# Plasmid stabilization protein: what its binding face asks of a minibinder

## The surface being covered

The target is a plasmid stabilization protein from bacteria, and the binder is a 93-residue helical minibinder.

Target sequence: MKKEEYKILLLPSGQRDLDDITDKKLLLRLKESMLSLKSDTRPHGCIKLLDKEGGHRIRVGDYRYCYRIDDTSREVFIYRVKHRKDVYR

Starting binder, the first template: DDAELVERAFLEAVRAILRESTEEERKAIMNAALEVLRRSGNIEAMKLAKKYILFNFFVLQEPPEGSREYREAESLKREIDRIIAEREAAEAQ

Computed backbone of the complex, before any changes:
């Protein structure tokens, strides 16, 4: 039994971002990348974000998603999914 | 506002189902989320809550059939469906 795995949760803000994506192949790639965080919360290629938001970012194709790690509760919260063109906002 | 309350309530319900918690705690949290949903009175909000449950459990987590997590997520989905049906019936009056 794996007691070390993290629970991956999509926050409402991340759900709203995902609702704007209609490309089914992209959605599958995003899902698979997000699920991989269960066993490795800081995979190769992840970028640590500035402290005031306390998070990480992973690129999947033309999109990036942002997540926060809570080591106390062993949860990962995905709060943003953005196209690279919208990086600034 | 009502949309924010619904979102927070259902985030807490998802967290409760996914973690090691007592049946009593999970039941209380899920019932509170359903009450917030009923008070919203908004079919659109109810459908969004259902979508949130479906995505977090059956798309993202994919719990095994027969697991406690699966059964509780399905039960929550059915309760949301019941609330939607009740609202639709009331509007047909």
């Amino acid at each position: 039994m794996k007691k070390e795995e993290y629970k991956i949760l999509l926050l409402p803000s991340g759900q709203r971002d995902l609702d704007d994506i209609t490309d089914k192949k992209l959605l599958l790639r995003l899902k698979e990348s997000m699920l991989s965080l269960k066993s490795d919360t800081r995979p190769h290629g992840c970028i640590k974000l500035l402290d005031k938001e306390g998070g990480h970012r992973i690129r999947v194709g033309d999109y990036r998603y942002c997540y926060r790690i809570d080591d106390t509760s062993r949860e990962v919260f995905i709060y943003r999914v953005k196209h690279r063109k919208d990086v600034y906002r | 506002d009502d949309a924010e309350l619904v979102e927070r309530a259902f985030l807490e319900a998802v967290r409760a189902i996914l973690r090691e918690s007592t049946e009593e705690e999970r039941k209380a949290i899920m019932n509170a989320a359903l009450e917030v949903l009923r008070r919203s009175g908004n079919i659109e909000a109810m459908k969004l809550a259902k979508k949130y449950i479906l995505f977090n459990f059956f798309v993202l987590q994919e719990p095994p059939e027969g697991s406690r997590e699966y059964r509780e997520a399905e039960s929550l989905k059915r309760e949301i469906d019941r609330i939607i049906a009740e609202r639709e019936a009331a509007e047909a009056q």

The binder covers a mixed surface on the target. In the middle are nonpolar strand residues, I8, L9 and L10, backed by M34 and L35 from a helix. On one side the chain turns through L11 into a helix carrying P12, Q15, R16 and D19. On the other side is a strand with E75 and F77. Two binder helices do most of the covering: helix 1 runs past L9, P12 and E75, while helix 3 lies over L10, Q15 and K31.

Every structure and every binding outcome here is a computer prediction; nothing has been measured. Each mutant is compared with the template, the best design so far.

## The strands and the helix behind them

The first mutant is R15→E/L60→N. In the template, R15 on helix 1 touches the target's L9 and F77 and forms a salt bridge with E75. L60 on helix 3 sits against I8, M34 and L35. With R15→E/L60→N, predicted binding comes out far weaker than for the template, which stays as it is. The model finds no reliable placement for either new side chain. A likely reason is charge: glutamate would face the target's E75 with the same sign.

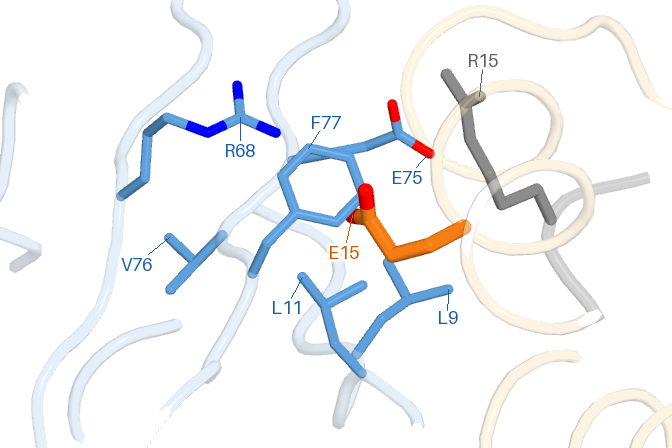
Close-up of R15→E near the target's L9, E75 and F77, laid onto the earlier design's pose, with the old side chain gray, the new one orange and the target blue. Throughout, dashed lines are the polar contacts of just the one model drawn; the discussion ignores those that don't recur across predictions.

Next comes K51→I/L60→M. K51, on helix 3, forms a salt bridge with the target's D19, and L60 has the contacts just described. K51→I/L60→M vs. the template: about equivalent, by prediction. The template is kept. I51 makes only slight contact with Q15 and D19, while M60 reaches L10, K31 and M34, and V59 loses its contact with K31. Methionine is also nonpolar, which probably helps it stand in for leucine here.

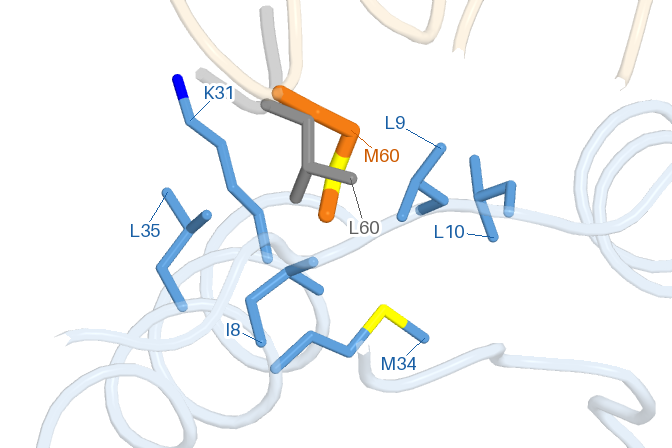
Close-up of L60→M beside the target's I8, L10, K31, M34 and L35.

R15→V/N56→F returns to R15 and adds N56 on helix 3, whose side chain hydrogen-bonds to the backbone of the target's L10. With R15→V/N56→F, modelled binding weakens sharply, and the template is unchanged. Neither new residue gets a dependable position. Valine has no charge to offer E75, and phenylalanine cannot replace the hydrogen bond, so lost polar contacts are a plausible cause.

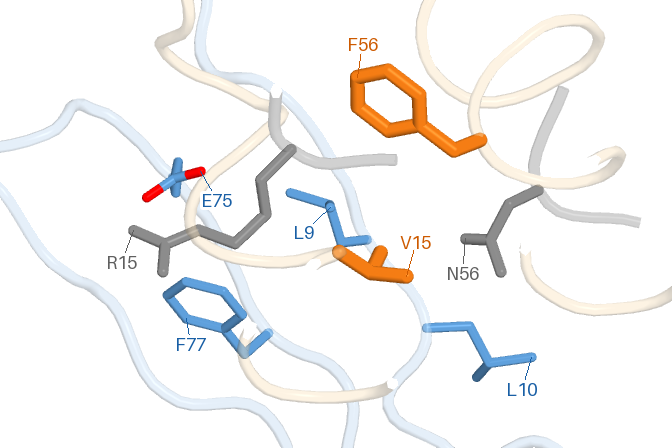
Close-up of R15→V/N56→F near the target's L9, L10, E75 and F77, laid onto the earlier design's pose.

## The helix with Q15, R16 and D19

In L18→Y/K51→Y, two tyrosines go in. The binder's L18, on helix 1, rests on the target's K7 and L9; K51 pairs with D19. L18→Y/K51→Y renders the binder less sticky toward the target, according to the model, so the template stays. The new contacts are too uncertain to read. Tyrosine is bulkier and more polar than leucine, which may suit the spot by L9 poorly, but the pair cannot be separated.

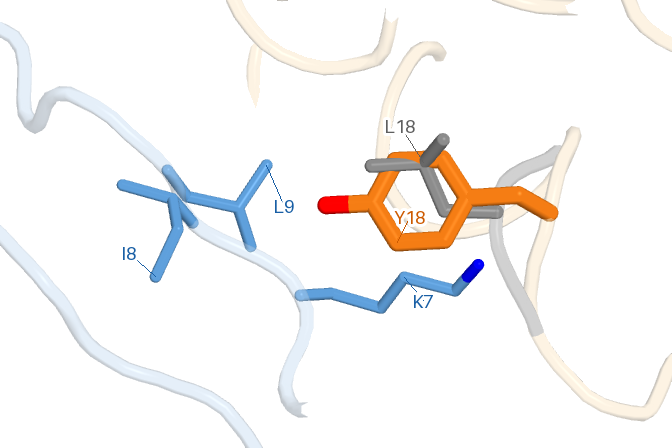
Close-up of L18→Y beside the target's K7, I8 and L9.

K51→P/V59→A changes K51 again, together with V59 further along helix 3. V59 touches K31 and hydrogen-bonds to it through its own backbone. If I had to sum up the predicted effect of K51→P/V59→A in a word, it'd be "worse", and by a large margin. The template does not change. The model commits to no position for P51 or A59. Proline tends to disrupt helices, and position 51 lies within one, so that is the likelier problem.

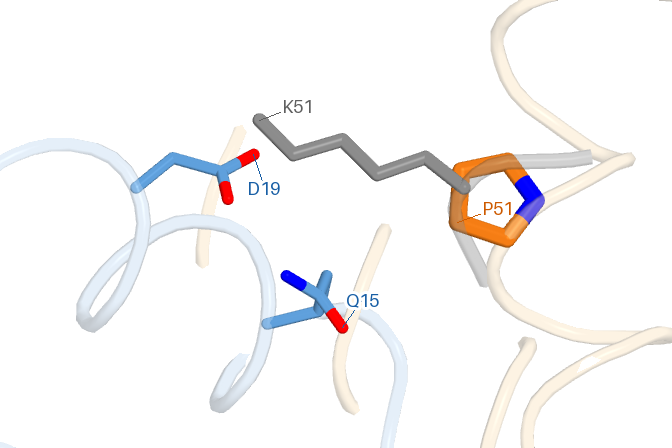
Close-up of K51→P near the target's Q15 and D19, laid onto the earlier design's pose.

E7→D/K51→N pairs a change on helix 1 with one on helix 3. E7 touches P12 and forms a salt bridge with R16; K51 still has its salt bridge with D19. The predicted binding outcome for E7→D/K51→N, with the template as the point of comparison, is a large gain, and both changes enter the template. D7 keeps both of E7's contacts. N51 touches Q15 and D19 and hydrogen-bonds to D19, while L48 newly meets Q15 and R16, and F55 meets M34. The new contacts point towards asparagine, a small polar partner for D19, though no mutant tests it alone.

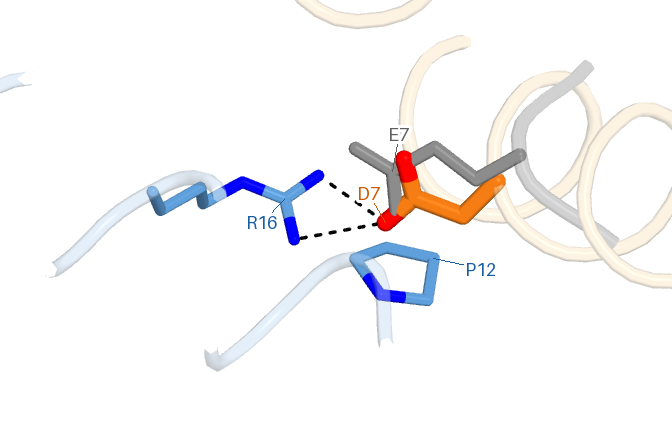
Close-up of E7→D beside the target's P12 and R16.

A3→D/N51→L starts from that new template. A3, near the start of helix 1, has only a marginal contact with R16, and N51 has the D19 contacts just gained. With A3→D/N51→L, predicted binding comes out far weaker than for the template, which stays. Neither replacement is placed with confidence. Leucine cannot hydrogen-bond to D19 through its side chain, which probably contributes.

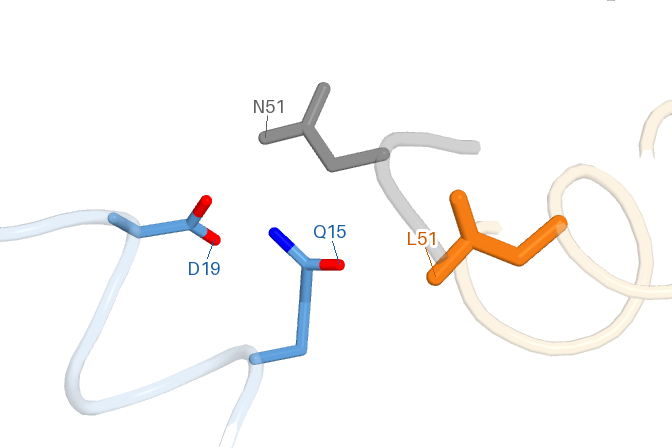
Close-up of N51→L near the target's Q15 and D19, laid onto the earlier design's pose.

N51→D/Y52→F alters two neighbors on helix 3. Beside N51, Y52 lies against L10, L11, P12 and Q15 of the target, and its side chain hydrogen-bonds to the backbone of L10. N51→D/Y52→F vs. the template: far weaker, by prediction, and nothing is carried forward. No trustworthy contacts emerge for D51 or F52. An aspartate close to the target's D19 would bring like charges together, a probable penalty.

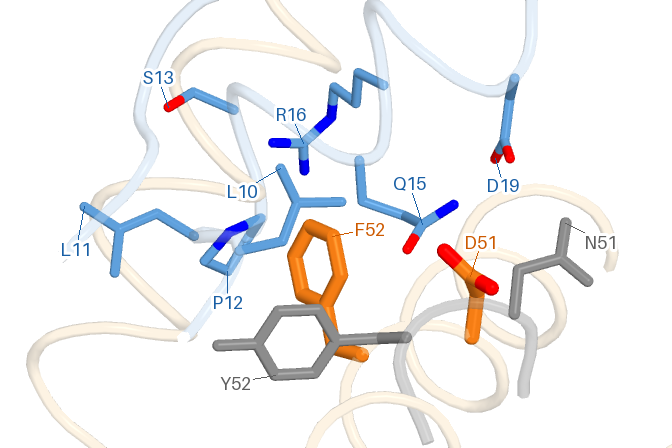
Close-up of N51→D/Y52→F near the target's L10, P12, Q15 and D19, laid onto the earlier design's pose.

D7→E/L48→V restores the original glutamate and trims L48, the helix 3 residue that touches Q15 and R16. With D7→E/L48→V, modelled binding weakens, and the template keeps D7 and L48. E7 holds the same P12 contact and R16 salt bridge as D7, but V48 has no lasting contact with the target. N51 also loses its packing against Q15 and D19. Valine's smaller side chain may simply reach less of this surface.

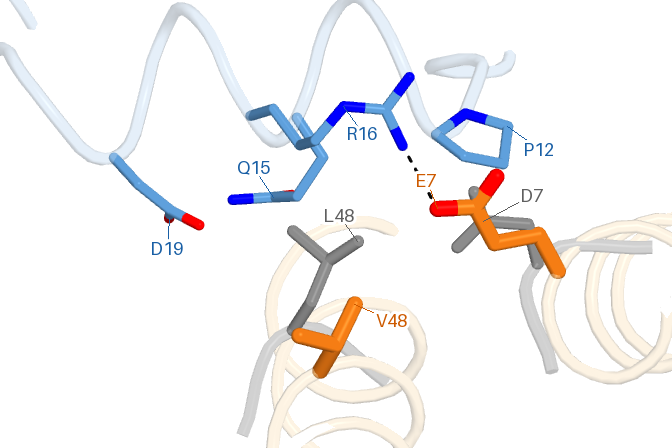
Close-up of D7→E/L48→V beside the target's P12, Q15, R16 and D19.

## The turn at L11 and the groove by L18

L11→A/R15→D makes two changes on helix 1. The binder's L11 sits against the target's own L11, and R15 touches F77 and pairs with E75. L11→A/R15→D renders the binder much less sticky toward the target, the model predicts, and the template stands. Both new side chains lack a firm position. Aspartate reverses the charge facing E75, a likely source of trouble, though the loss of L11 could add to it.

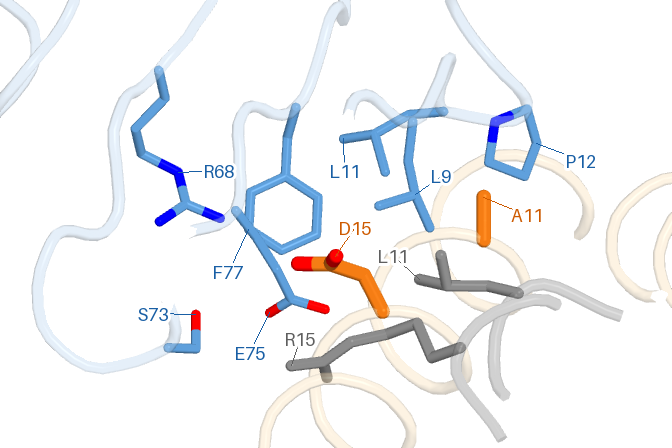
Close-up of L11→A/R15→D near the target's L11, P12, E75 and F77, laid onto the earlier design's pose.

L11→E/F55→W changes the same L11 along with F55, a helix 3 residue that touches L10, L18 and M34 of the target. If I had to sum up the predicted effect of L11→E/F55→W in a word, it'd be "better", and both changes join the template. E11 now touches P12. W55 meets L10, Q15, L18 and K31, giving up M34, while E62 loses a salt bridge with K31. Tryptophan's larger aromatic surface may account for the gain, but the two changes are not separated.

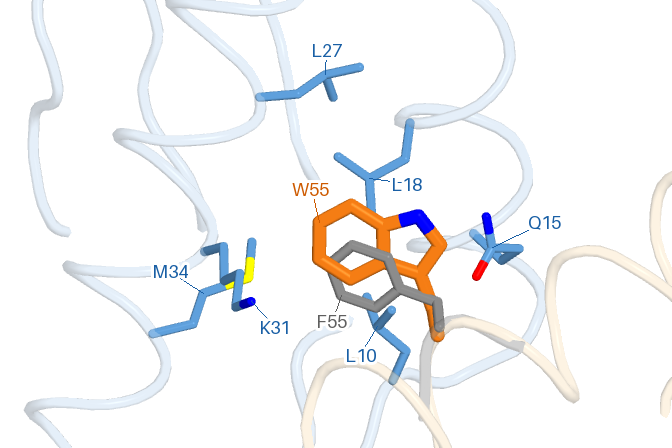
Close-up of F55→W beside the target's L10, Q15, L18, K31 and M34.

## The polar stretch of helix 3

N51→D/Q61→N tries aspartate at 51 again, now with a change at Q61, whose side chain hydrogen-bonds to the backbone of I8. N51 still contacts Q15 and D19. The predicted binding outcome for N51→D/Q61→N, with the template as the point of comparison, is a large loss, so neither change is kept. N61 retains the hydrogen bond to I8, touches that residue, and adds a hydrogen bond from its own backbone to K38. D51 sits near D19 with the same charge, so repulsion there is the more likely culprit.

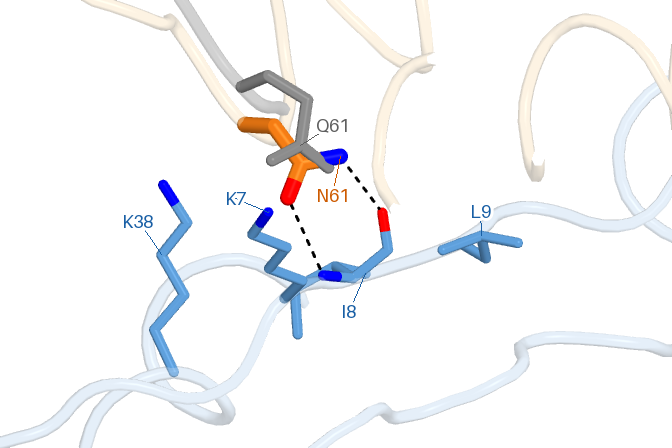
Close-up of Q61→N beside the target's I8, L9 and K38.

N51→H/Y52→L works on the same neighbors as before. In this template Y52 touches L11, P12 and Q15 of the target, and N51 holds D19. With N51→H/Y52→L, predicted binding comes out far weaker than for the template, which is retained. The model settles on no contacts for H51 or L52, so they do not explain the drop, and either change could be responsible.

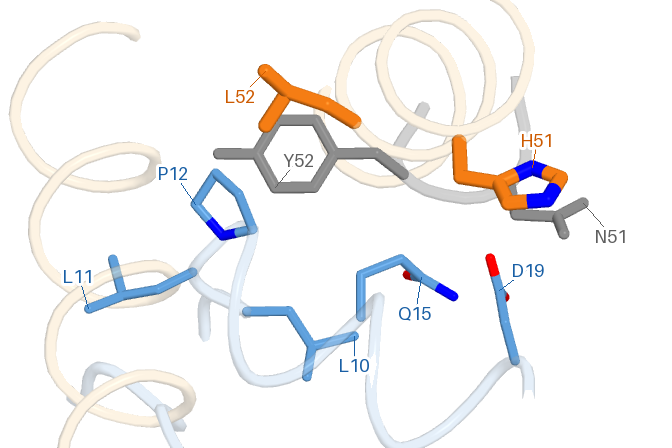
Close-up of N51→H/Y52→L near the target's L11, P12, Q15 and D19, laid onto the earlier design's pose.

S40→A/Y52→T combines a helix 2 residue that has no lasting contact with the target and Y52, with the contacts just named. S40→A/Y52→T vs. the template: stronger, by prediction, and both changes are carried forward. A40 still has no lasting contact, and T52 keeps P12 and Q15 but not L11. Elsewhere E11 meets the target's L11, V14 meets L9, and R19 pairs with E75, while L60 loses contacts with I8 and L10. Threonine's smaller size may let the surroundings settle, though S40→A could also matter.

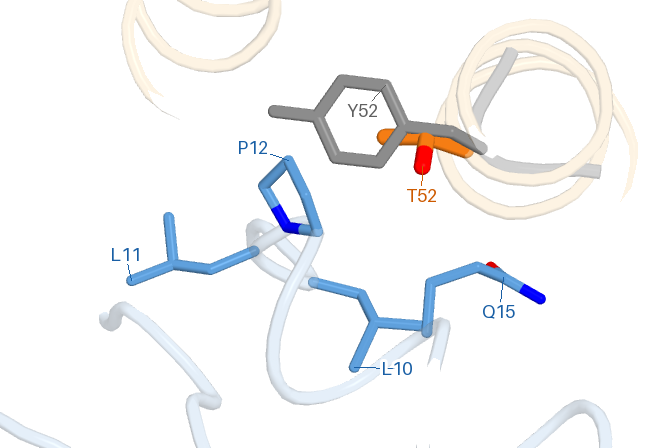
Close-up of Y52→T beside the target's L10, L11, P12 and Q15.

## Where both helices meet the strands

R15→M/L60→V touches both helices. R15 contacts L9 and F77 and pairs with E75; L60 now rests on L35. With R15→M/L60→V, modelled binding weakens sharply, and the template holds. Neither M15 nor V60 is placed reliably. Methionine is uncharged and cannot replace the salt bridge with E75, which probably costs something.

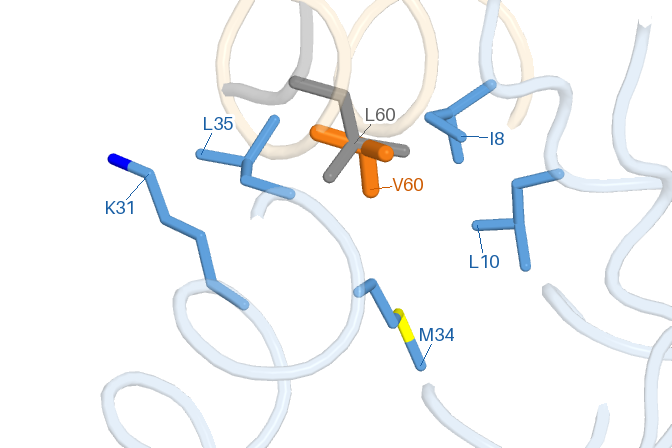
Close-up of L60→V beside the target's I8, L10, M34 and L35.

I17→L/L18→R sits on helix 1. I17 has no lasting contact with the target; L18 touches L9 and hydrogen-bonds to K7 through its own backbone. I17→L/L18→R renders the binder much less sticky toward the target, by prediction, and the template is unchanged. L17 remains without contact. R18 forms a salt bridge with E75, but R15 loses its own, and D7 loses its salt bridge with R16. The new charge pair seems to replace existing ones rather than add to them.

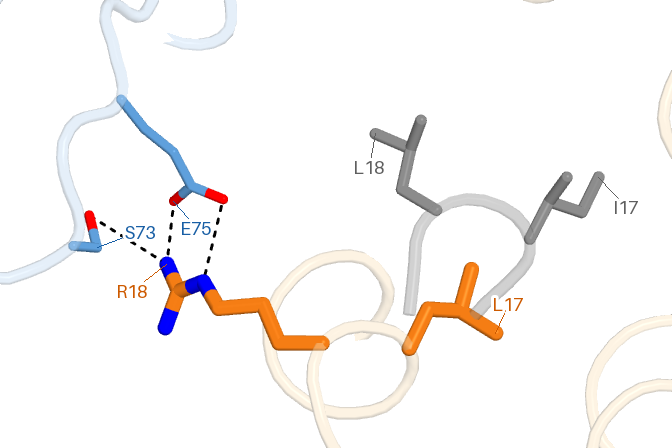
Close-up of I17→L/L18→R beside the target's S73 and E75, with the old binder laid onto the new pose.

The best design overall is therefore the template with E7→D, L11→E, S40→A, K51→N, Y52→T and F55→W. Its predicted binding is far stronger than that of the starting design.

Final binder: DDAELVDRAFEEAVRAILRESTEEERKAIMNAALEVLRRAGNIEAMKLAKNTILWNFFVLQEPPEGSREYREAESLKREIDRIIAEREAAEAQ

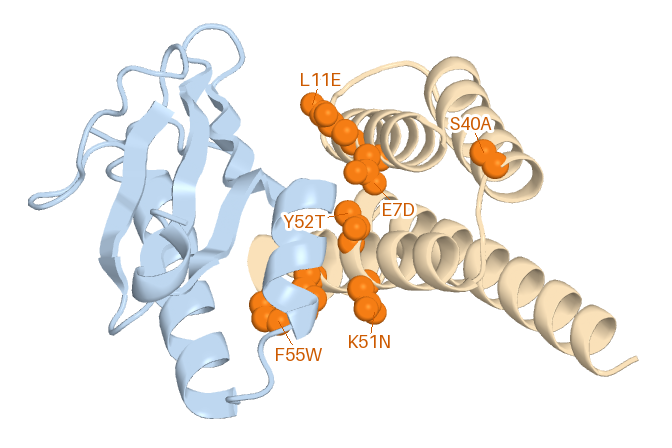
The whole final complex, with the target pale blue, the binder pale orange and the side chains that differ from the start shown as orange spheres.

## What this target wants from a binder

The predictions favor a positive charge facing E75. R15 supplies it, and every replacement tried there (glutamate, valine, aspartate, methionine) falls in a much weaker mutant, though always beside a second change. Position 18 favors leucine against L9; tyrosine and arginine both appear in weaker pairs.

Near D19, the predictions favor a small, neutral, polar residue at position 51. Asparagine arrives with a large gain, while leucine, histidine and aspartate in its place all come with large losses. Aspartate is the clearest one to avoid, since it puts like charges together. Position 7 wants an acid for R16, and either length makes the same contacts. Leucine at 48 seems worth keeping for its reach to Q15 and R16.

Over the nonpolar center, a broad aromatic at 55 looks favorable, and position 60 accepts leucine or methionine, with asparagine and valine doubtful. N56 and Q61 reach the target's backbone at L10 and I8, and such polar side chains are worth keeping. By P12, glutamate at 11 and threonine at 52 are favored, so this edge does not need large nonpolar groups. Because the changes came in pairs, these are leanings to test one at a time, not settled rules.